Student: Which surface of the target, a GNAT family acetyltransferase from Lachnobacterium bovis, does this nanobody cover?

Tutor: It covers an exposed strand and the neighboring face of a helix. The structures are computed, so every effect on binding is a prediction, not a measurement.

Student: The target sequence is: MLSYDDALNLNYYKKTTFTGWMQNMRFKIAKETNENDEDVFHAWIWQGPYIFALAPKDSFLEHFEPFNEDGRRATVDWINTEFEKNPLFYDKKICR

The starting nanobody is: EVQLVESGGGLVQAGGSLRLSCVASGIDIDNHGMAWYRQPPGNERDWVATIYSDTTRYADSVKGRFTVSRDNAKNTLYLQMNSLEPEDTATYYCWDSRHGIWGQGTLVTVSS

The predicted pose of the binder on its target:
């Protein structure tokens, strides 16, 4: 499970993205500015083993939150919830 | 095209109740995380409540007074607001986490 303390604080997202993984799930979190000049968190999750640049684009689940502390926590909550919901994100070693 | 339209705001006496609605079009809301935010006059937009998968969460200032819910048949997000206080005066916005969009907002004014 990803904790709120594991994620970067708001100031780091002004210049940095956060990528990581939990078992077979990969994630990326970034700050974006939308067409209404509003800052948002944009998050992606996808099934591994691919890095973001190589992952099939139609395999992404995407999520947006406002760029504030509540939105940062909600993004973490979303990542953990989708991990728990989807058995494809668990390691596949048990099938062999 | 995805749109969110809030309604149900208005003027209400302290201690009163209102139910806000957010009608979504172009998406099926039962598959998305959705939230209510509010912007008091002259202040920043504050989180109020989130409905996300099987979980609801509330800001401490509204816990026990507000309830967020969905009606999948009407594709509508609700915020039931009870025991309203003057500090609840704000424009209330719904937020769709899949597309990163706000509704236009609905004004709630709570008079003492």
């Amino acid at each position: 499970m990803l904790s709120y303390d594991d994620a970067l604080n708001l100031n780091y997202y002004k210049k940095t993205t956060f990528t990581g993984w939990m078992q077979n799930m990969r994630f990326k979190i970034a700050k974006e500015t939308n067409e209404n000049d509003e800052d948002v968190f944009h998050a992606w999750i996808w099934q591994g083993p691919y890095i973001f640049a190589l992952a099939p684009k139609d395999s992404f689940l995407e999520h947006f939150e406002p760029f504030n502390e509540d939105g940062r926590r909600a993004t973490v909550d979303w990542i953990n919830t989708e991990f728990e919901k989807n058995p494809l994100f668990y390691d596949k070693k048990i099938c062999r | 095209e995805v749109q969110l339209v809030e309604s149900g705001g208005g003027l209400v006496q302290a201690g009163g109740s209102l139910r806000l609605s957010c009608v979504a079009s172009g998406i099926d809301i039962d598959n998305h995380g959705m939230a209510w935010y509010r912007q008091p006059p002259g202040n920043e937009r504050d989180w109020v409540a989130t409905i996300y998968s099987d979980t609801t969460r509330y800001a401490d200032s509204v816990k026990g007074r507000f309830t967020v819910s969905r009606d999948n048949a009407k594709n509508t997000l609700y915020l039931q607001m009870n025991s309203l206080e003057p500090e609840d005066t704000a424009t209330y916005y719904c937020w769709d986490s899949r597309h990163g969009i706000w509704g236009q907002g609905t004004l709630v004014t709570v008079s003492s």

Numbering each chain sequentially, without an antibody scheme, what touches what?

Tutor: Along the strand, the binder's Trp95 and Ser97 in CDR3 hydrogen-bond to the target's Phe64 and Glu65, while framework residues Tyr37 and Trp102 rest on the target's Pro66. Along the helix, the binder's Trp47 meets Asp70, and in CDR2 its Tyr52 lies against Trp78 and Thr81 and its Arg57 forms a salt bridge with Asp77.

Student: Would swapping the starting design for the S97L candidate improve our hit?

Tutor: No, it is a large predicted setback, with no reliable pose. The binder's Ser97 sits against the target's His63 and bonds to Phe64 and Glu65. Leucine lacks the hydroxyl and is probably too bulky this near the strand.

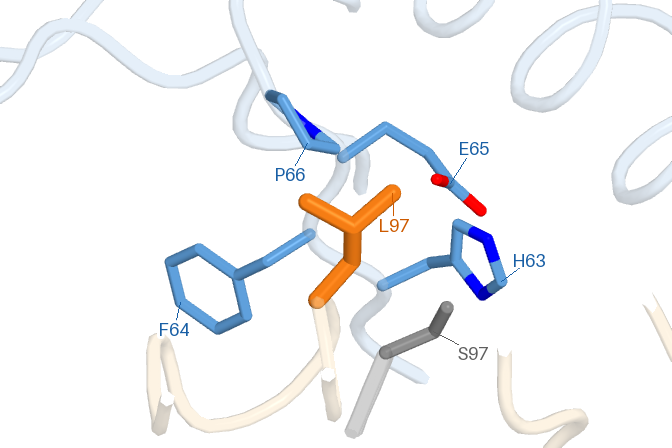
S97L laid onto the earlier pose, with the old side chain gray, the new one orange and the target's His63 to Pro66 blue. The close-ups each come from a single predicted structure, whose polar contacts are dashed; a bond that most other predictions lack is treated as absent in the text.

Student: Do S53W and G100A disrupt association with the target?

Tutor: No, predicted association is promoted, making this the current lead. In CDR2, Trp53 lies against the target's Lys85, which serine only grazes. In CDR3, Ala100 turns a glancing contact with the target's Phe64 into real packing. Both add nonpolar surface, and either could be responsible.

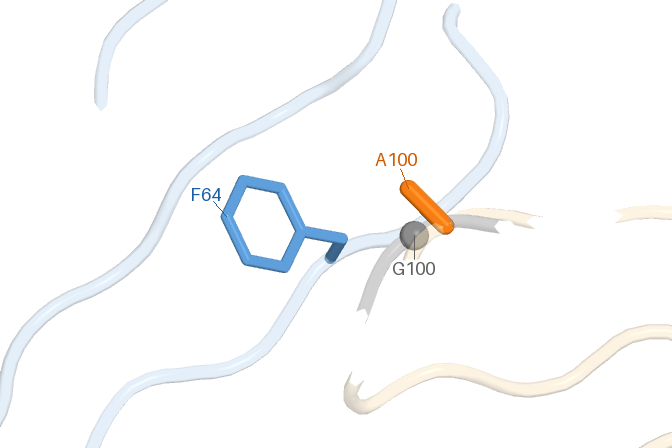
G100A beside the target's Phe64.

Student: Does A100F leave affinity intact?

Tutor: No, predicted affinity drops sharply, and no dependable pose emerges. Alanine's methyl group fits against the target's Phe64, where a whole ring probably lacks room.

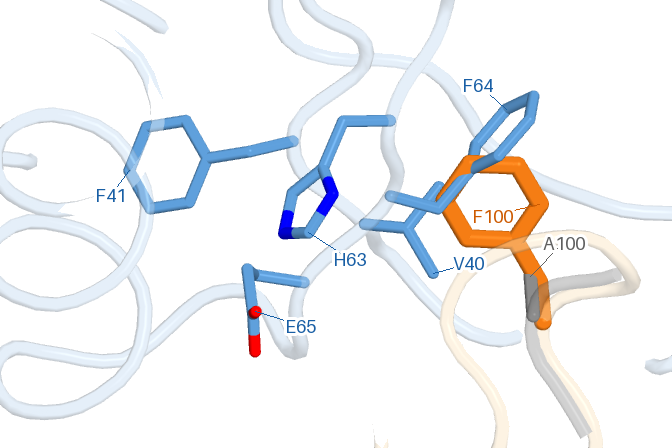
A100F laid onto the earlier pose, near the target's Val40 and Phe64.

Student: Would trading the current lead for W53D with D54S improve our hit?

Tutor: No, the predicted change is lateral, so the lead stays. The binder's Asp53 replaces packing on the target's Lys85 with a salt bridge, but also comes near the like-charged Glu82. These effects may cancel. The binder's position 54 has no lasting contact either way.

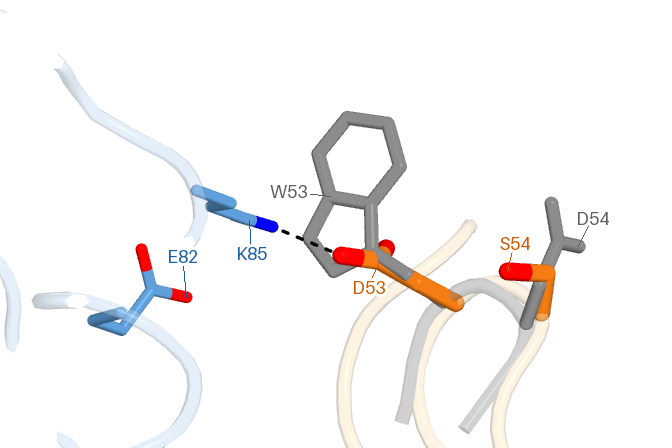
W53D and D54S with the target's Glu82 and Lys85.

Student: Does D28T disrupt association?

Tutor: No, association is predicted to improve, and Thr28 joins the current lead. Neither residue at this CDR1 position keeps in touch with the target, so contacts don't explain the gain.

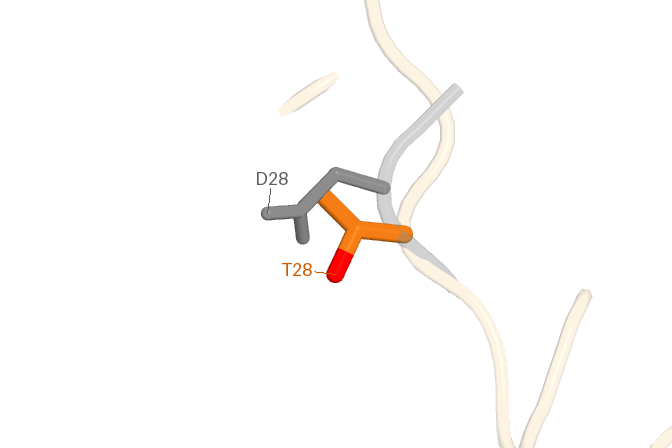
D28T, with no target residue close enough to draw.

Student: Do Y52W and A100Y leave affinity intact?

Tutor: No, computed affinity falls steeply, without a credible pose. In the lead, the binder's Tyr52 hydrogen-bonds to the target's Trp78 and Glu82, and Ala100 rests on Phe64. Both replacements add bulk. The phenylalanine result casts suspicion on Tyr100, leaving Trp52's effect unknown.

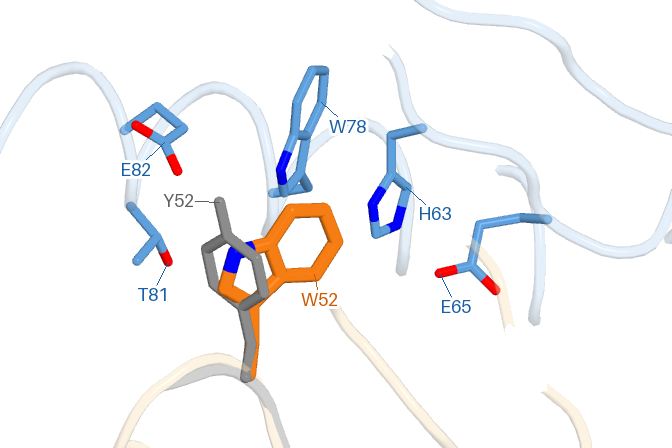
Y52W laid onto the earlier pose, near the target's Trp78, Thr81 and Glu82.

Student: Would switching to R57Y improve our hit?

Tutor: No, the predictions show a large setback. The binder's Tyr57 still lies against the target's Asp77 and adds a hydrogen bond to Thr81, but the salt bridge is gone. A neutral ring seems a poor substitute for a positive charge beside that aspartate.

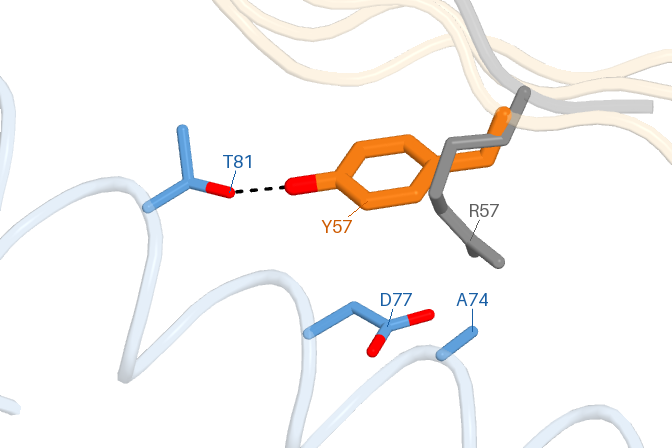
R57Y with the target's Ala74, Asp77 and Thr81.

Student: Do W95M and A100L disrupt association?

Tutor: Yes, modeled association is severely disrupted, with no settled pose. The binder's Trp95 spans the target's Phe64, Glu65 and Pro66 and hydrogen-bonds to the Phe64 backbone. Methionine offers neither the broad ring nor its NH donor, and Leu100 may crowd Phe64. Either could account for it.

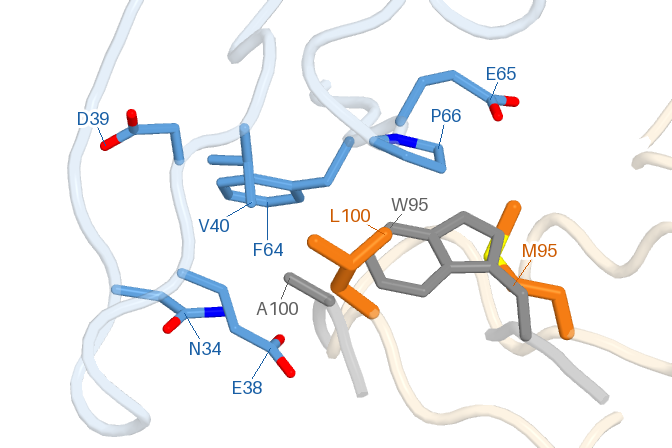
A100L and W95M near the target's Val40, Phe64, Glu65 and Pro66.

Student: Does A100S leave affinity intact?

Tutor: No, expected affinity drops sharply, and the pose becomes uncertain. Serine is only slightly larger than alanine, so size may not be the whole story. Its hydroxyl may be poorly suited to the nonpolar contact with the target's Phe64.

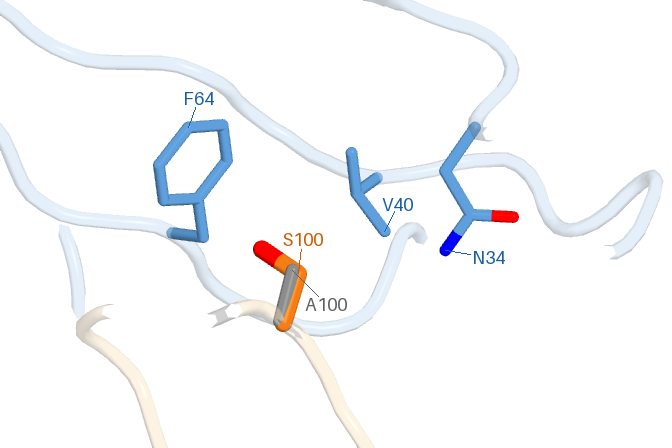
A100S laid onto the earlier pose, near the target's Asn34, Val40 and Phe64.

Student: Would Y52F with R98N improve our hit?

Tutor: No, it is a major predicted setback. The binder's Phe52 lies against the target's Asp77, Trp78 and Thr81, but loses tyrosine's hydrogen bonds to Trp78 and Glu82. In CDR3, Asn98 only skims the strand, as arginine does, and removes a positive charge. Their effects can't be separated.

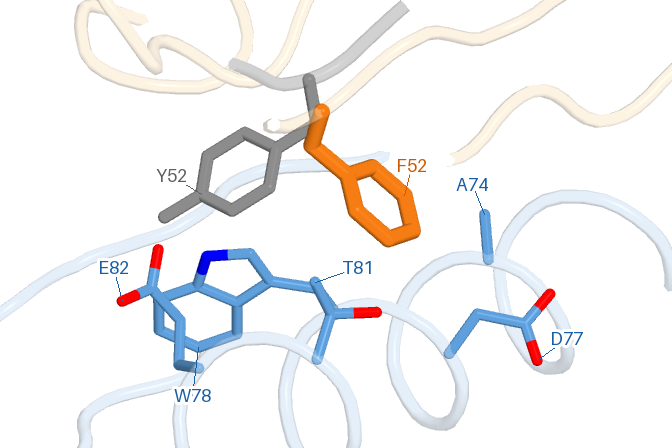
Y52F with the target's Asp77, Trp78, Thr81 and Glu82.

Student: Do Y52P, D54E and S97G disrupt association?

Tutor: No, predicted association is promoted, and all three enter the current lead. The binder's Pro52 gives up tyrosine's hydrogen bonds and sits against the target's Asp77 and Thr81. Gly97 keeps only the backbone-to-backbone bond with the target's Phe64, and Glu54 makes no lasting contact.

Elsewhere, the binder's Thr50 now meets Ala74, its Trp53 reaches Thr81, and its Arg57 bonds to Tyr4 while packing less on Asp77. Its Trp47 loses a backbone bond to the target's Asp70, but its Asp46 also escapes that residue's like charge. Smaller side chains may let the binder settle differently, though no single replacement can take the credit.

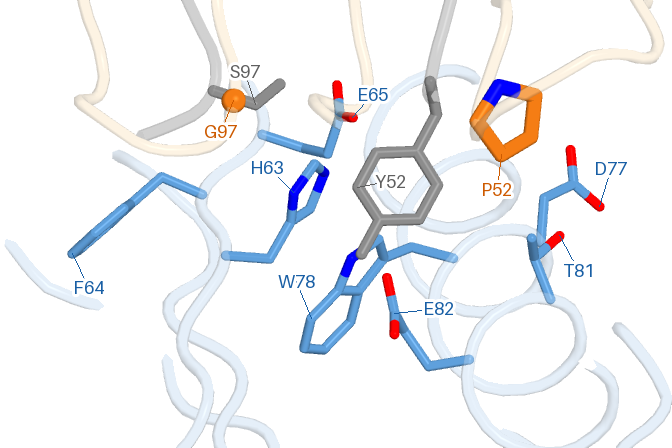
Y52P and S97G with the target's Phe64, Asp77 and Thr81.

Student: Does A100E leave affinity intact?

Tutor: No, predicted affinity plunges, leaving no trustworthy pose. Glutamate puts a longer, charged side chain where alanine touches the target's Phe64, which fits the inference that this spot prefers something small and nonpolar.

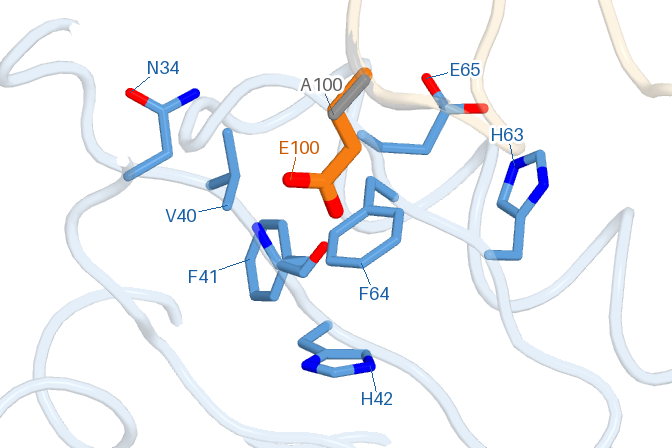
A100E laid onto the earlier pose, near the target's Val40 and Phe64.

Student: Would adopting W53S and G97S improve our hit?

Tutor: No, the computed result is a large setback. The binder's Ser97 regains its contacts with the target's His63, Phe64 and Glu65. However, Ser53 merely brushes Lys85, and the binder's Thr50 and Pro52 lose their packing on the helix. Extra bonds to the strand apparently don't compensate, though which replacement loosens the helix contact is unresolved.

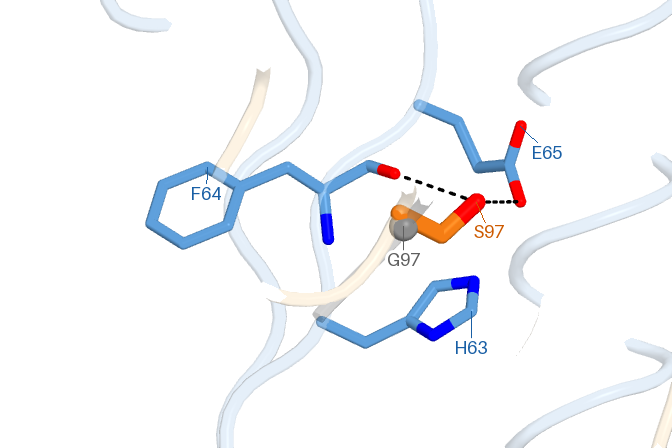
G97S with the target's His63, Phe64 and Glu65.

Student: Do P52T and W95L disrupt association?

Tutor: Yes, association is predicted to suffer badly, with no reliable pose. Thr52 removes the proline ring from the target's Asp77 and Thr81, while Leu95 cannot supply tryptophan's hydrogen bond to Phe64. Both halves of the interface change, so the cause is ambiguous.

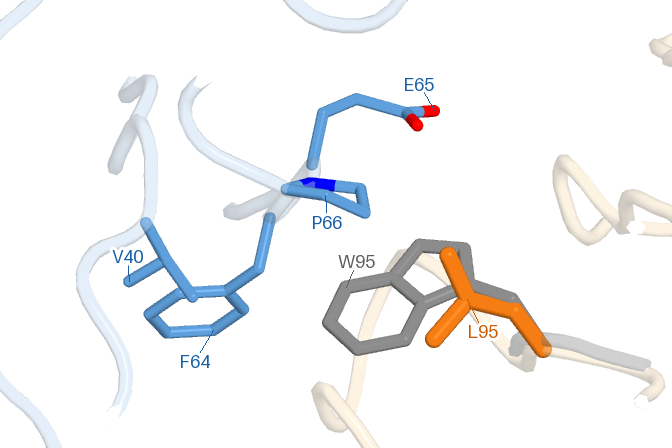
W95L laid onto the earlier pose, near the target's Phe64, Glu65 and Pro66.

Student: Does G97P leave affinity intact?

Tutor: No, modeled affinity drops steeply, and no convincing pose remains. The binder's Gly97 pairs backbone to backbone with the target's Phe64. Proline has no backbone NH and restricts the chain's shape, either of which could spoil that pairing.

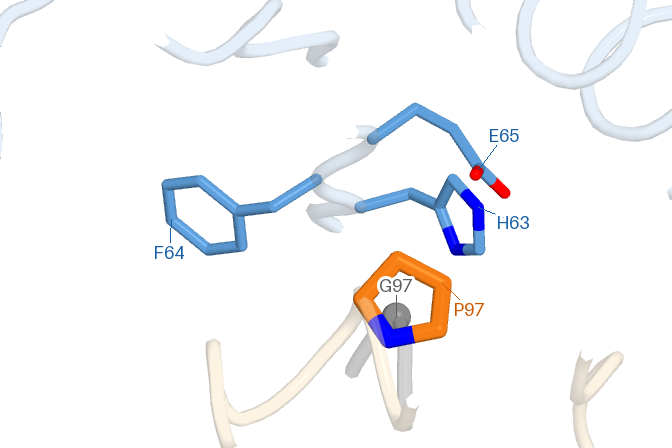
G97P laid onto the earlier pose, beside the target's His63, Phe64 and Glu65.

Student: Would moving to G97T improve our hit?

Tutor: No, it is a large predicted setback, also without a dependable pose. Threonine keeps the backbone NH, but its branched side chain may hold the binder away from the target's Phe64, where glycine and serine both fit.

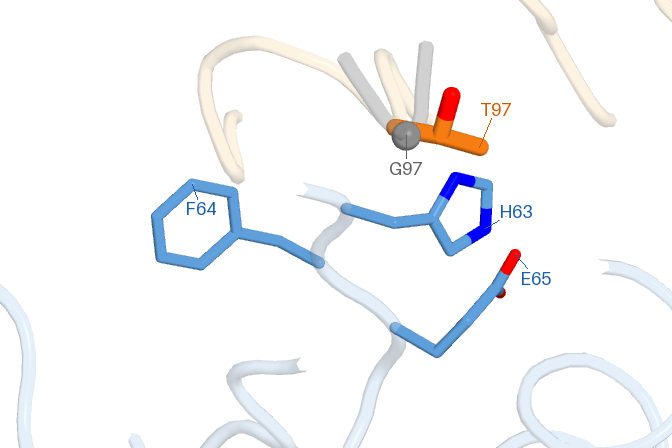
G97T beside the target's His63, Phe64 and Glu65.

Student: Do N31V, G33R and R98K disrupt association?

Tutor: Yes, predicted association is heavily disrupted, and the pose is unresolved. The original residues touch only lightly: Asn31 at the target's Lys85, Gly33 at His63, and Arg98 along Leu61 to Phe64. Putting arginine in glycine's small space in CDR1 is a plausible cause, but it isn't isolated.

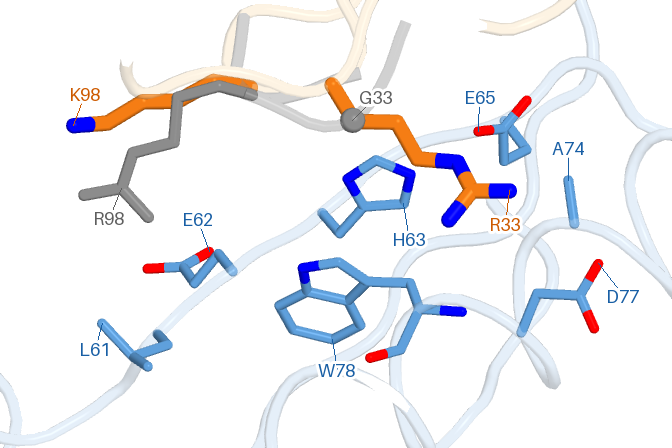
G33R and R98K near the target's Glu62, His63 and Trp78.

Student: Do G33L, W53S and G97L leave affinity intact?

Tutor: No, expected affinity falls sharply, with no credible pose. Leucines replace the glycines beside the target's His63 and Phe64, and Ser53 removes the ring covering Thr81 and Lys85. Leu97 already fares poorly alone in the starting design, so it may be sufficient.

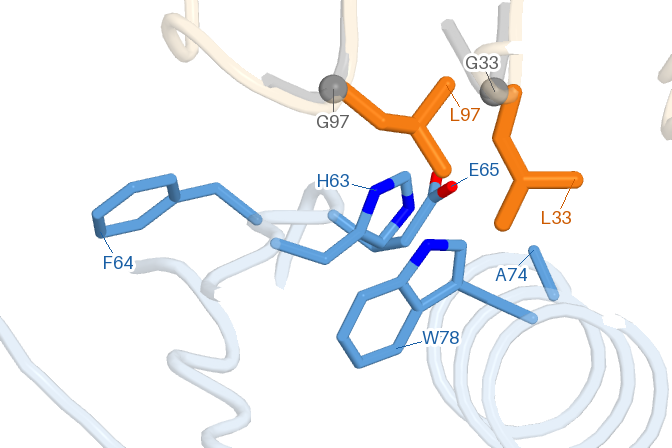
G97L and G33L laid onto the earlier pose, near the target's His63, Phe64 and Trp78.

Student: Would exchanging the current lead for G97P with R98Q improve our hit?

Tutor: No, it is a severe predicted setback, with no settled pose. Pro97 again threatens the backbone bond to the target's Phe64. Gln98 replaces an arginine that only skims the strand, and it provides no evident rescue.

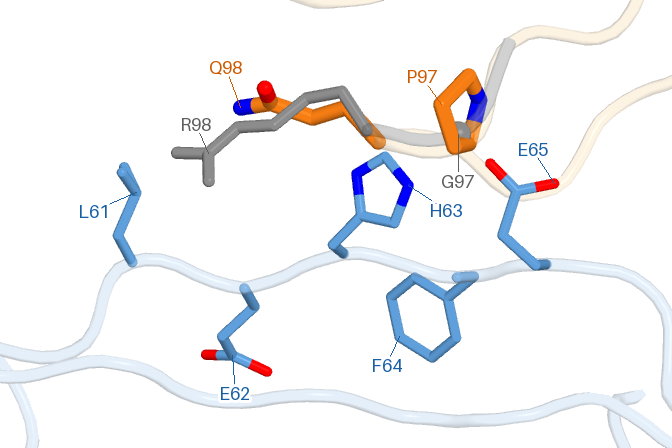
G97P and R98Q beside the target's Leu61 to Glu65.

Student: Which design is best overall?

Tutor: The one carrying D28T, Y52P, S53W, D54E, S97G and G100A. It has a confidently modeled interface and is predicted to bind far better than the start.

Its sequence is: EVQLVESGGGLVQAGGSLRLSCVASGITIDNHGMAWYRQPPGNERDWVATIPWETTRYADSVKGRFTVSRDNAKNTLYLQMNSLEPEDTATYYCWDGRHAIWGQGTLVTVSS

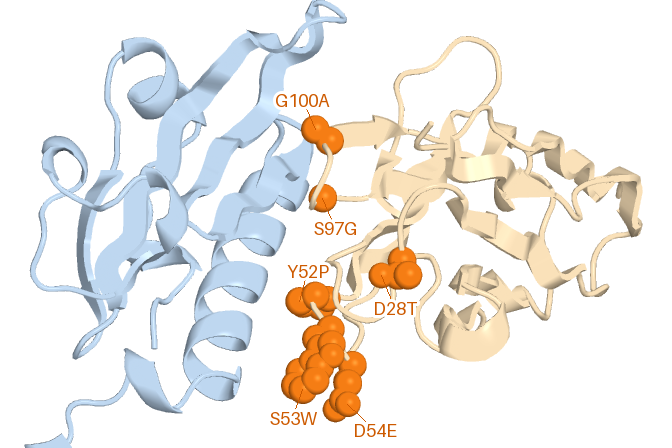
The final complex, with the target pale blue, the binder pale orange and the side chains that differ from the start as orange spheres.

Student: What does this target want from a binder?

Tutor: Along the strand, the predictions favor a close fit to the target's Phe64: glycine or serine at binder position 97 for backbone pairing, and small, nonpolar alanine at 100. The lead also keeps Trp95 across the target's Phe64 to Pro66, with its Tyr37 and Trp102 on Pro66, although Trp95 is never replaced alone.

Along the helix, they favor the binder's Arg57 as a positive partner for Asp77. They also favor Pro52 and Trp53 covering the target's Asp77, Thr81 and Lys85, supported by the binder's Thr50 on Ala74 and Trp47 on Asp70, though that evidence comes from combined replacements. Aspartate at 53 does about as well as tryptophan in one earlier pairing. The binder's Thr28 helps for reasons the contacts don't reveal.

The predictions argue against bulk, branching or proline at 97, larger or polar side chains at 100, and losing the charge at 57.